User: The target is an HTH gntR-type domain-containing protein from Bacillota.

Target sequence: MIISINEMSEIPIYQQIRNQIVQGISDGRLSPGEQLPTVRGLAEEIGINSMTVNKAYSLLKQEGYIFADRRSGARVRKEFAVTKGLSEKSKELLQQIISEAKVSGMTKEEFFEICGKLYE

Starting antibody Fv, heavy (HC) and light (LC) chains each numbered sequentially: VH: QVQLQESGPGLVKPSETLSLTCTVSGGFTSKGRYSWVRQPPGKGLEWIGYIFSRGSTSYNPSLKSRLTISVDMSKSQFSLTLSSATAADTAVYYCARFSYGGRDDYADYWGQGTLVTVSS VL: DIVMTQSPLSLPVTPGEPASISCRSSQSLEDFDGDYLLAWYLQKPGQSPQLLIYLDDNRASGVPDRFSGSGSGTDFTLKISRVEAEDVGVYYCMQDFQDPHTFGQGTRLEIK

Modelled complex:
Amino acid sequence: MIISINEMSEIPIYQQIRNQIVQGISDGRLSPGEQLPTVRGLAEEIGINSMTVNKAYSLLKQEGYIFADRRSGARVRKEFAVTKGLSEKSKELLQQIISEAKVSGMTKEEFFEICGKLYE
Amino acid sequence: QVQLQESGPGLVKPSETLSLTCTVSGGFTSKGRYSWVRQPPGKGLEWIGYIFSRGSTSYNPSLKSRLTISVDMSKSQFSLTLSSATAADTAVYYCARFSYGGRDDYADYWGQGTLVTVSS
Amino acid sequence: DIVMTQSPLSLPVTPGEPASISCRSSQSLEDFDGDYLLAWYLQKPGQSPQLLIYLDDNRASGVPDRFSGSGSGTDFTLKISRVEAEDVGVYYCMQDFQDPHTFGQGTRLEIK
């Protein structure tokens, strides 16, 4: 698995890991049922504290993207518990992004164009 | 075979910098935490910190303000410096490599240890 | 920091008899994979520490099967089914669940 960490980002490293795994699932780079590396294995591969990976995996499980398999560790769920669109937390984040865009003078059409490119 | 060997001065004056080097026979791998552990005479083991081959470090908070661990890939060495040495820094210093891939991939290797005495 | 508390600190044993060493952590050592990140080391007189048990209950390569580890959560035990003279030394538990890594105080095993 390829995970890129930006230590200069304001986004916490565990969040960067979580985001890249969700993106890999959405892009099809991680298939339903696919086994993820162990916490220790991924931490060693990236060169970071295993607690950071442990936190990312726990968050992904809580959000319904992965589950813990006693034999093989973390796996992508075959059927996602994340249904009915965006969580309340995700909606709040989206509202924050929209508010920033509006304050900067971005038009609705400009915002939608960006969304369209990112959705592809 | 991987072998680790500590080298450096056995006697350090108070307020000066304690400096040690660990040579890794067989070379560095992309995996593993290259670590320093110390043991004051007649006392228990104390973890100092580690460095990944890619340069990322983790330090014991009790030593962090005085501590630097570095790696030199071309010489297959990693080093410890501890500034402002005091008598409390007198200990046997071990270098070690810990590698944790999976349950069947566990390995660690220890140097034989070197006594560093901080004394006038 | 995770505090590792060993008992007993001194363990005199008659050769051929079993021995048991307890280690307690100040918080759970269980990671996402369900592994307990607890190791046992033996430091024989005049030697570097050597790994005996990793991930709570896995014997390191070359370690005799008379050594076994068990435990869960915060309570861990190293057992030696039949102590031999070569088992003399100081036993340490160590957690690498989080930084800083921490060791127990050590248990000195001696032959009576």
């Amino acid at each position: 698995m390829i995970i890129s960490i930006n230590e200069m980002s304001e986004i916490p490293i565990y969040q960067q890991i979580r985001n890249q795994i969700v993106q890999g699932i959405s892009d099809g780079r991680l298939s339903p049922g696919e086994q993820l590396p162990t916490v220790r294995g991924l931490a060693e591969e990236i060169g970071i504290n295993s607690m950071t990976v442990n936190k990312a995996y726990s968050l992904l499980k809580q959000e319904g993207y992965i589950f813990a398999d006693r034999r093989s560790g973390a796996r992508v769920r075959k059927e996602f518990a994340v249904t009915k669109g965006l969580s309340e937390k995700s909606k709040e984040l989206l509202q924050q992004i929209i508010s920033e865009a509006k304050v900067s003078g971005m038009t609705k059409e400009e915002f939608f164009e960006i969304c369209g490119k990112l959705y592809e | 075979q991987v072998q680790l060997q500590e080298s450096g001065p056995g006697l350090v004056k108070p307020s000066e910098t304690l400096s040690l080097t660990c040579t890794v026979s067989g070379g560095f791998t992309s995996k593993g935490r290259y670590s320093w552990v110390r043991q004051p005479p007649g006392k228990g083991l104390e973890w100092i910190g580690y460095i990944f081959s890619r340069g990322s470090t983790s330090y014991n908070p009790s030593l962090k303000s005085r501590l630097t661990i570095s790696v030199d890939m071309s010489k297959s060495q990693f080093s410890l410096t501890l500034s402002s040495a005091t008598a409390a820094d007198t200990a046997v210093y071990y270098c070690a490599r810990f590698s944790y891939g999976g349950r069947d991939d566990y390995a660690d290797y220890w140097g034989q240890g070197t006594l560093v005495t901080v004394s006038s | 920091d995770i505090v590792m508390t060993q008992s007993p600190l001194s363990l005199p044993v008659t050769p051929g008899e079993p021995a048991s060493i307890s280690c307690r952590s100040s918080q759970s050592l269980e990671d996402f994979d369900g592994d307990y990140l607890l190791a046992w080391y033996l430091q024989k007189p005049g030697q570097s520490p050597q790994l005996l048990i990793y991930l709570d209950d896995n014997r390191a390569s070359g370690v005799p099967d008379r050594f076994s580890g068990s435990g869960s959560g915060t309570d861990f035990t190293l057992k030696i089914s039949r102590v031999e003279a070569e088992d003399v030394g100081v036993y340490y538990c160590m957690q690498d669940f989080q930084d800083p890594h921490t060791f127990g105080q050590g248990t000195r095993l001696e032959i009576k």

Model: All structures and binding changes here are computed predictions, unconfirmed by measurement.

User: LC D33 touches target T38 and hydrogen-bonds to the V39 backbone, while LC L55 lies against target R40. With LC D33→S and L55→F, is binding tightened or loosened?

Model: Loosened, by prediction. The candidate has no dependable modelled pose, so contacts cannot explain why.

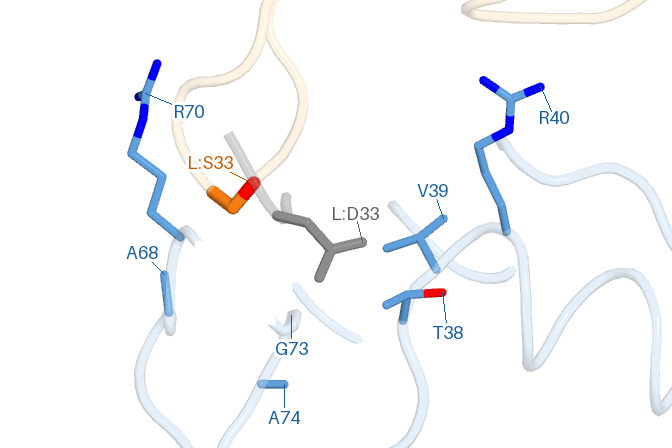
LC D33→S near target T38 and V39, with the old side chain gray, the new one orange and target residues blue. Each close-up shows one of several predicted models, with close polar atoms joined by dashes; the text counts only contacts that most of the models share.

User: HC Y100 touches target R40 and bonds through its backbone to target E44; HC D105 has no lasting contact. Do HC Y100→F and D105→N help or hurt?

Model: Neither, as computed, so the parent stays. HC F100 loses the R40 contact but keeps the backbone bond, suggesting the hydroxyl is dispensable.

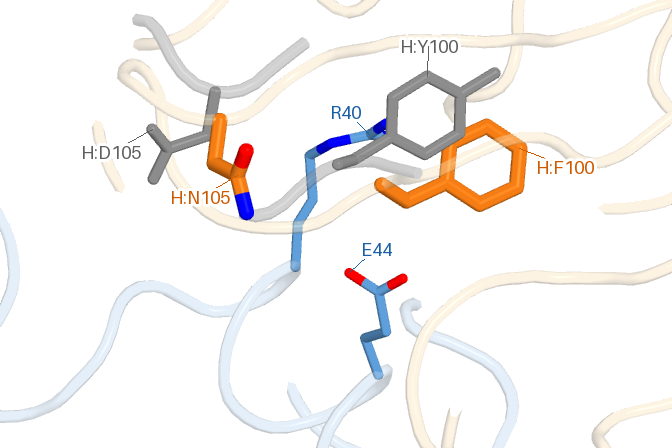
HC Y100→F and D105→N, with target R40 and E44.

User: LC F32 touches target Y57, S58, K61, I66, A68 and A74, and its backbone bonds to N54. HC A107 has no steady partner. Classify the effect of HC A107→S and LC F32→S on binding.

Model: Predicted binding increases, and this becomes the parent. LC S32 hydrogen-bonds to target N54's side chain and backbone, and through its own backbone to K61. HC R54 gains a salt bridge to target E7 and a bond to G47. Serine probably suits this polar helix face, though HC S107, still without a partner, could contribute indirectly.

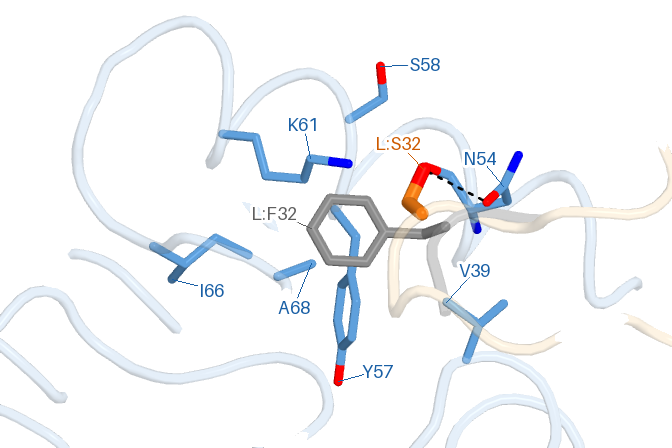
LC F32→S beside target N54, Y57, S58 and K61.

User: HC G32's backbone bonds to target E44, HC R103 bonds to target R70's backbone, and LC D96 salt-bridges target R40. How does a candidate with HC G32→Q, HC R103→F and LC D96→N bind?

Model: Much more weakly than the parent, the prediction says, with no reliable placement. Removing the charge paired with target R40 is one possible cause.

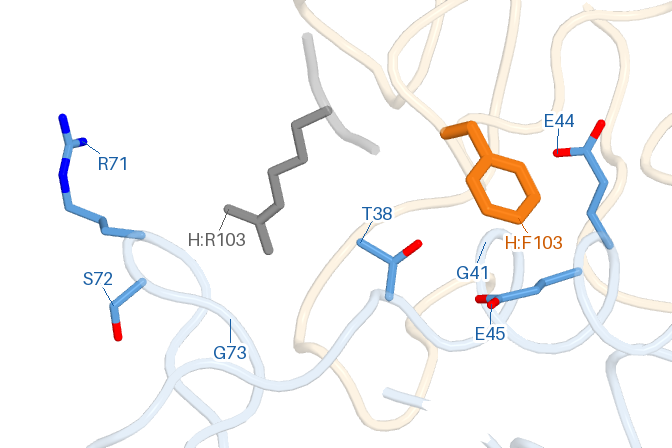
HC R103→F overlaid on the parent's pose, near target T38, G41 and G73.

User: LC S32 bonds to target N54 and K61, LC F97 rests on target M51, and HC T57 lacks a stable contact. Do HC T57→A, LC S32→E and LC F97→L reduce the hold?

Model: Yes, the predicted hold falls sharply, and the pose is uncertain. Glutamate may be too long for serine's niche, but its effect is not isolated.

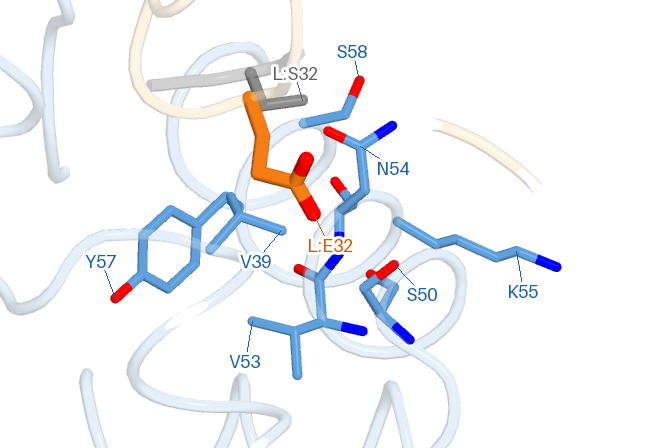
LC S32→E overlaid on the parent's pose, near target N54, Y57 and S58.

User: HC Y50 grazes target N49, HC F52 covers target G47 and I48, and LC F97 meets target M51. With HC Y50→N, HC F52→S and LC F97→L, is binding tightened or loosened?

Model: Greatly loosened, in the model. HC N50 has no steady contact, HC S52 only brushes G47, and LC L97 scarcely reaches M51. Losing three aromatic rings probably leaves this surface poorly covered.

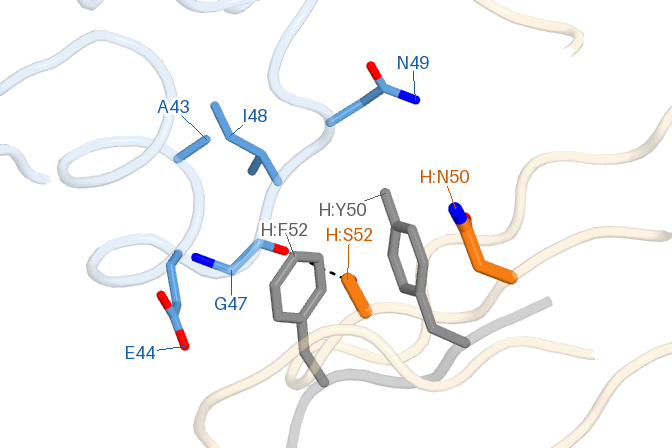
HC F52→S and Y50→N beside target G47, I48 and N49.

User: HC Y100 now touches target T38, R40 and G41 and bonds to E44; LC G34 skims target A68 and R70. Do HC Y100→H and LC G34→R help or hurt?

Model: They help predicted binding, and both carry forward. HC H100 hydrogen-bonds to target R40 and keeps the E44 bond. LC R34 lies along target A68, D69 and R70, its backbone bonding to R70. Together these gains seem to outweigh the neighbouring positive charges.

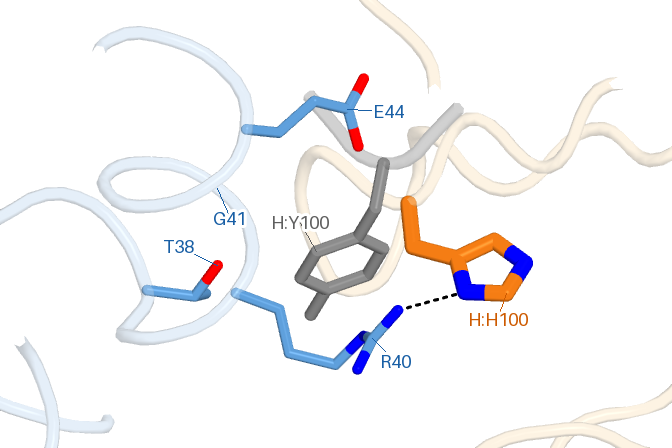
HC Y100→H near target T38, R40, G41 and E44.

User: HC H100 bonds to target R40, HC G101 brushes target T38, G41 and E44, and LC S32 bonds to target N54, S58 and K61. Classify the effect of HC H100→Y, HC G101→S and LC S32→L.

Model: Computed binding decreases greatly, without a trustworthy pose. Leucine cannot make serine's side-chain hydrogen bonds, which may be part of the cause.

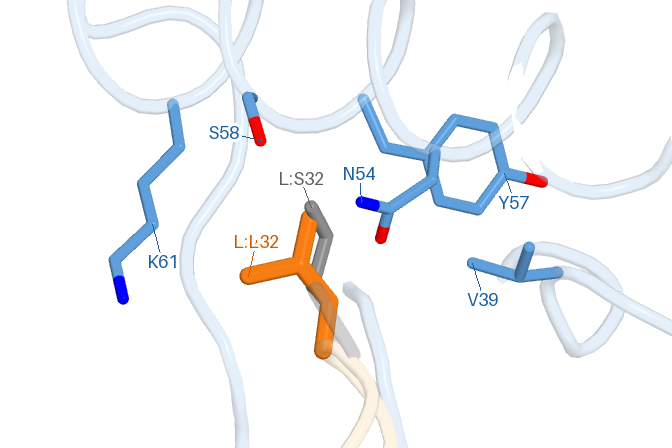
LC S32→L beside target N54, Y57, S58 and K61.

User: HC F98 grazes target E44, and HC S99 hydrogen-bonds to it. How does the candidate with HC F98→W and S99→V compare?

Model: It is expected to bind far more weakly than the parent. Both new residues only brush E44, and HC S56 loses its bond to target G47, although HC R33 gains a salt bridge to E44. Branched valine may fit poorly where serine sits.

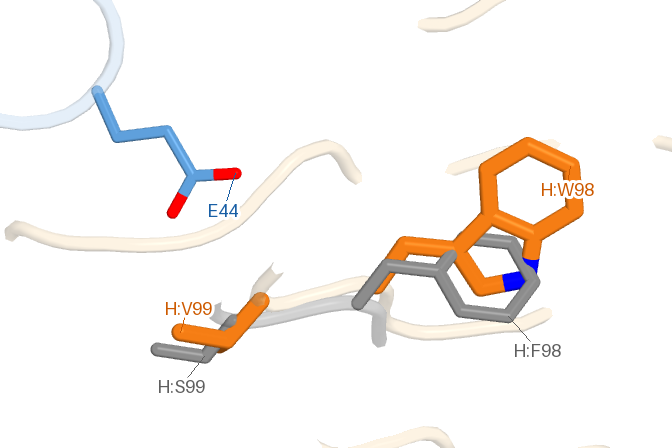
HC S99→V and F98→W near target E44.

User: HC R103 now skims target R70 and G73, while LC F97 rests on target M51. Do HC R103→Y and LC F97→S reduce the hold?

Model: Yes, the modelled hold is much reduced, and no clear pose emerges. Losing the ring against methionine's nonpolar side chain plausibly contributes.

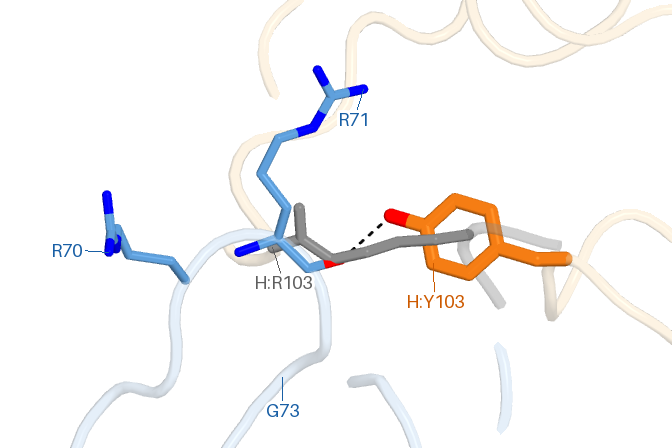
HC R103→Y near target R70, R71 and G73.

User: HC R54 salt-bridges target E7 and bonds to the I46 and G47 backbones. HC S56 also bonds to G47, and LC D33 to target V39. With HC R54→N, HC S56→L and LC D33→I, is binding tightened or loosened?

Model: Loosened, going by the prediction. HC N54 keeps only the G47 bond, and HC L56 merely grazes that residue. LC I33 nestles against target T38, V39, Y57 and A74, apparently too little to repay the lost polar contacts.

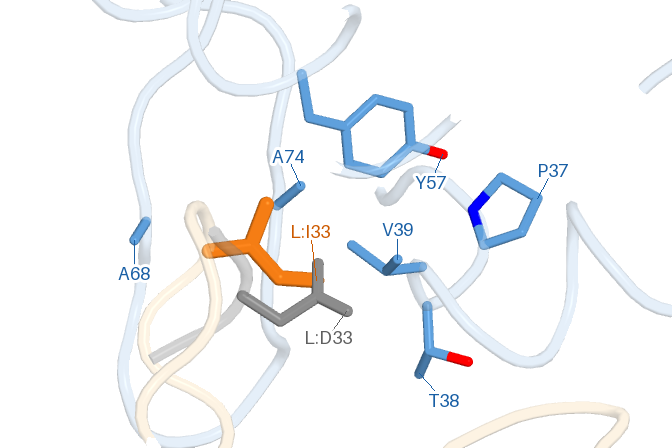
LC D33→I among target T38, V39, Y57 and A74.

User: HC S53 has no steady partner, HC F98 grazes target E44, and LC D33 touches target T38 and bonds to V39. Do HC S53→A, HC F98→W and LC D33→A help or hurt?

Model: They help, as computed, giving a new parent. LC A33 lightly touches a patch including target V39, Y57 and A74, while contacts at the two HC positions are unchanged. HC R33 gains a salt bridge to target E44 as HC G32 and S99 lose their bonds to it. Alanine may suit that largely nonpolar patch, but no replacement is isolated. Since HC W98 is tolerated here, HC S99→V looks the likelier cause of their earlier joint loss.

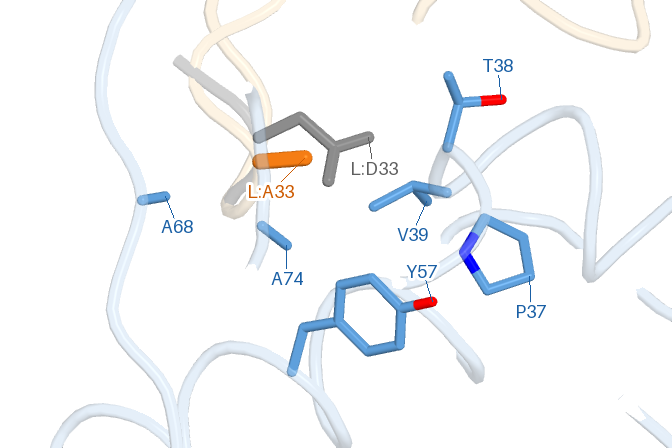
LC D33→A among target V39, Y57, A68 and A74.

User: HC R54 engages target E7, I46 and G47, and HC S99 now just brushes target E44. Classify the effect of HC R54→I and S99→Y.

Model: Predicted binding is greatly decreased, and the placement is unresolved. Isoleucine cannot form the salt bridge, and tyrosine may crowd its loop.

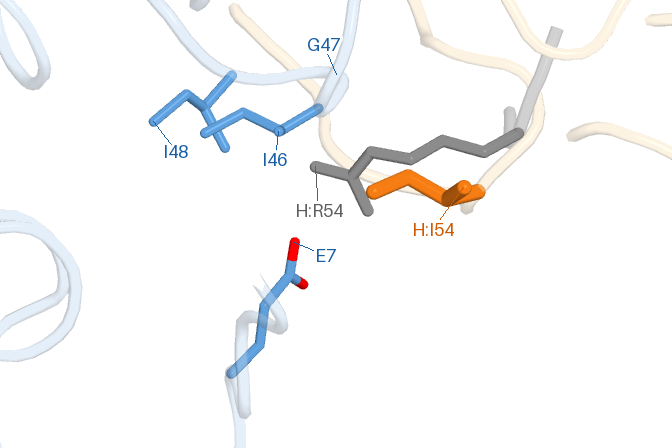
HC R54→I near target E7, I46 and G47.

User: HC G32 skims target E44, HC F52 covers target G47 and I48, and LC F97 touches target M51, its backbone bonding to S50. How does a candidate with HC G32→H, HC F52→Y and LC F97→Y bind?

Model: More weakly than the parent, in the model. HC Y52 adds a bond to target I48's backbone, but HC H32 has no lasting contact, LC Y97 loses the S50 bond, and HC R54 loses its bond to target I46. The added hydroxyls may shift the fit.

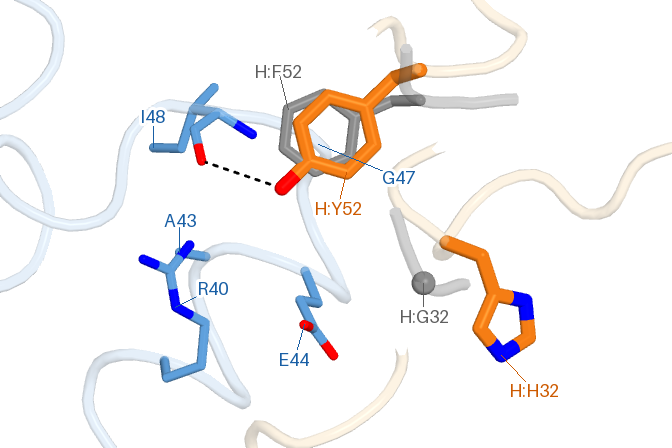
HC F52→Y and G32→H near target E44, G47 and I48.

User: HC R33 salt-bridges target E44 while lying against like-charged R40, and HC F52 covers target G47 and I48. Do HC R33→E and F52→N reduce the hold?

Model: Yes, the computed hold is reduced. HC E33 pairs with R40 but sits near E44, trading one repulsion for another. HC N52 bonds to target G47's backbone but leaves I48, so lost packing may matter too.

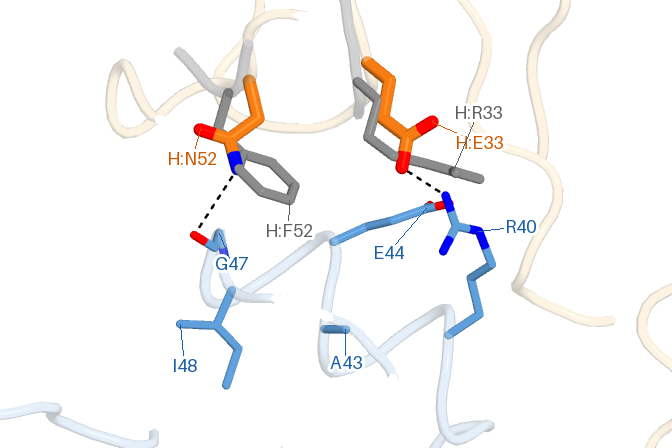
HC F52→N and R33→E near target R40, E44, G47 and I48.

User: HC R54 pairs with target E7, and LC S32 bonds to target N54 and K61. With HC R54→L and LC S32→D, is binding tightened or loosened?

Model: Much loosened, by prediction, with no credible pose. Leucine gives up the charge pairing, and aspartate may disrupt serine's bonding network; either could be responsible.

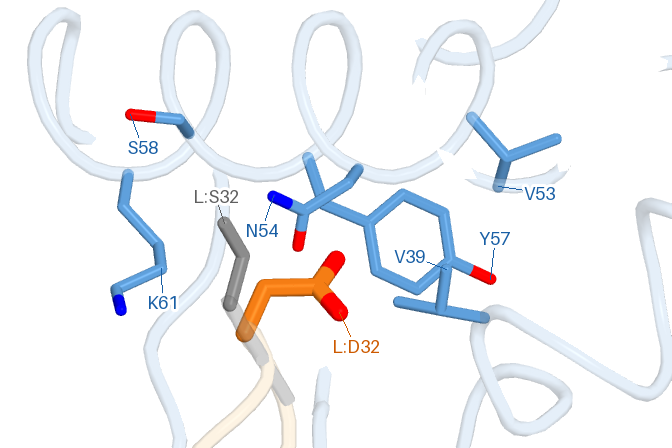
LC S32→D overlaid on the parent's pose, near target N54, S58 and K61.

User: HC S99 grazes target E44, and LC D99 grazes target N49. Do HC S99→T and LC D99→F help or hurt?

Model: They hurt predicted binding badly and leave the pose unsettled. Such faint contacts do not explain the loss, though both sites may lack room.

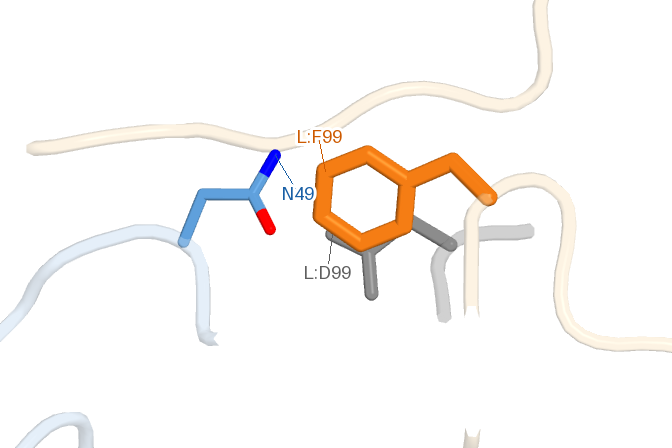
LC D99→F beside target N49.

User: Which design is best overall, and what does this target want?

Model: The best carries HC S53→A, F98→W, Y100→H and A107→S with LC F32→S, D33→A and G34→R. It has a confidently modelled interface and is predicted to bind far better than the start.

Its sequence: VH: QVQLQESGPGLVKPSETLSLTCTVSGGFTSKGRYSWVRQPPGKGLEWIGYIFARGSTSYNPSLKSRLTISVDMSKSQFSLTLSSATAADTAVYYCARWSHGGRDDYSDYWGQGTLVTVSS VL: DIVMTQSPLSLPVTPGEPASISCRSSQSLEDSARDYLLAWYLQKPGQSPQLLIYLDDNRASGVPDRFSGSGSGTDFTLKISRVEAEDVGVYYCMQDFQDPHTFGQGTRLEIK

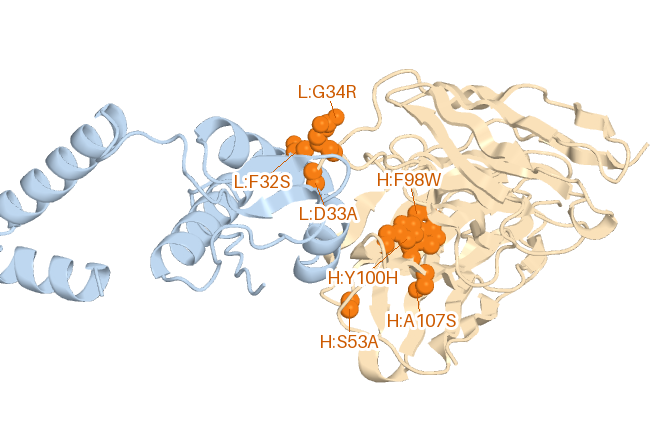
The final complex, with the target pale blue, the binder pale orange and side chains differing from the start as orange spheres.

The predictions favor complementary charges: HC R54 facing target E7, HC R33 facing target E44, and LC D96 facing target R40, with HC H100 alongside. They favor phenylalanine at HC 52, over target G47 and I48, and at LC 97, against target M51. In the first LC binding loop, they favor small, polar S32 beside target N54, small A33 near target V39, and long R34 along target A68 to R70.

Because replacements come in groups, individual blame is inferred. Still, the predictions argue against removing those charges, replacing either phenylalanine even with tyrosine, putting bulk or negative charge at LC 32, or enlarging HC S99.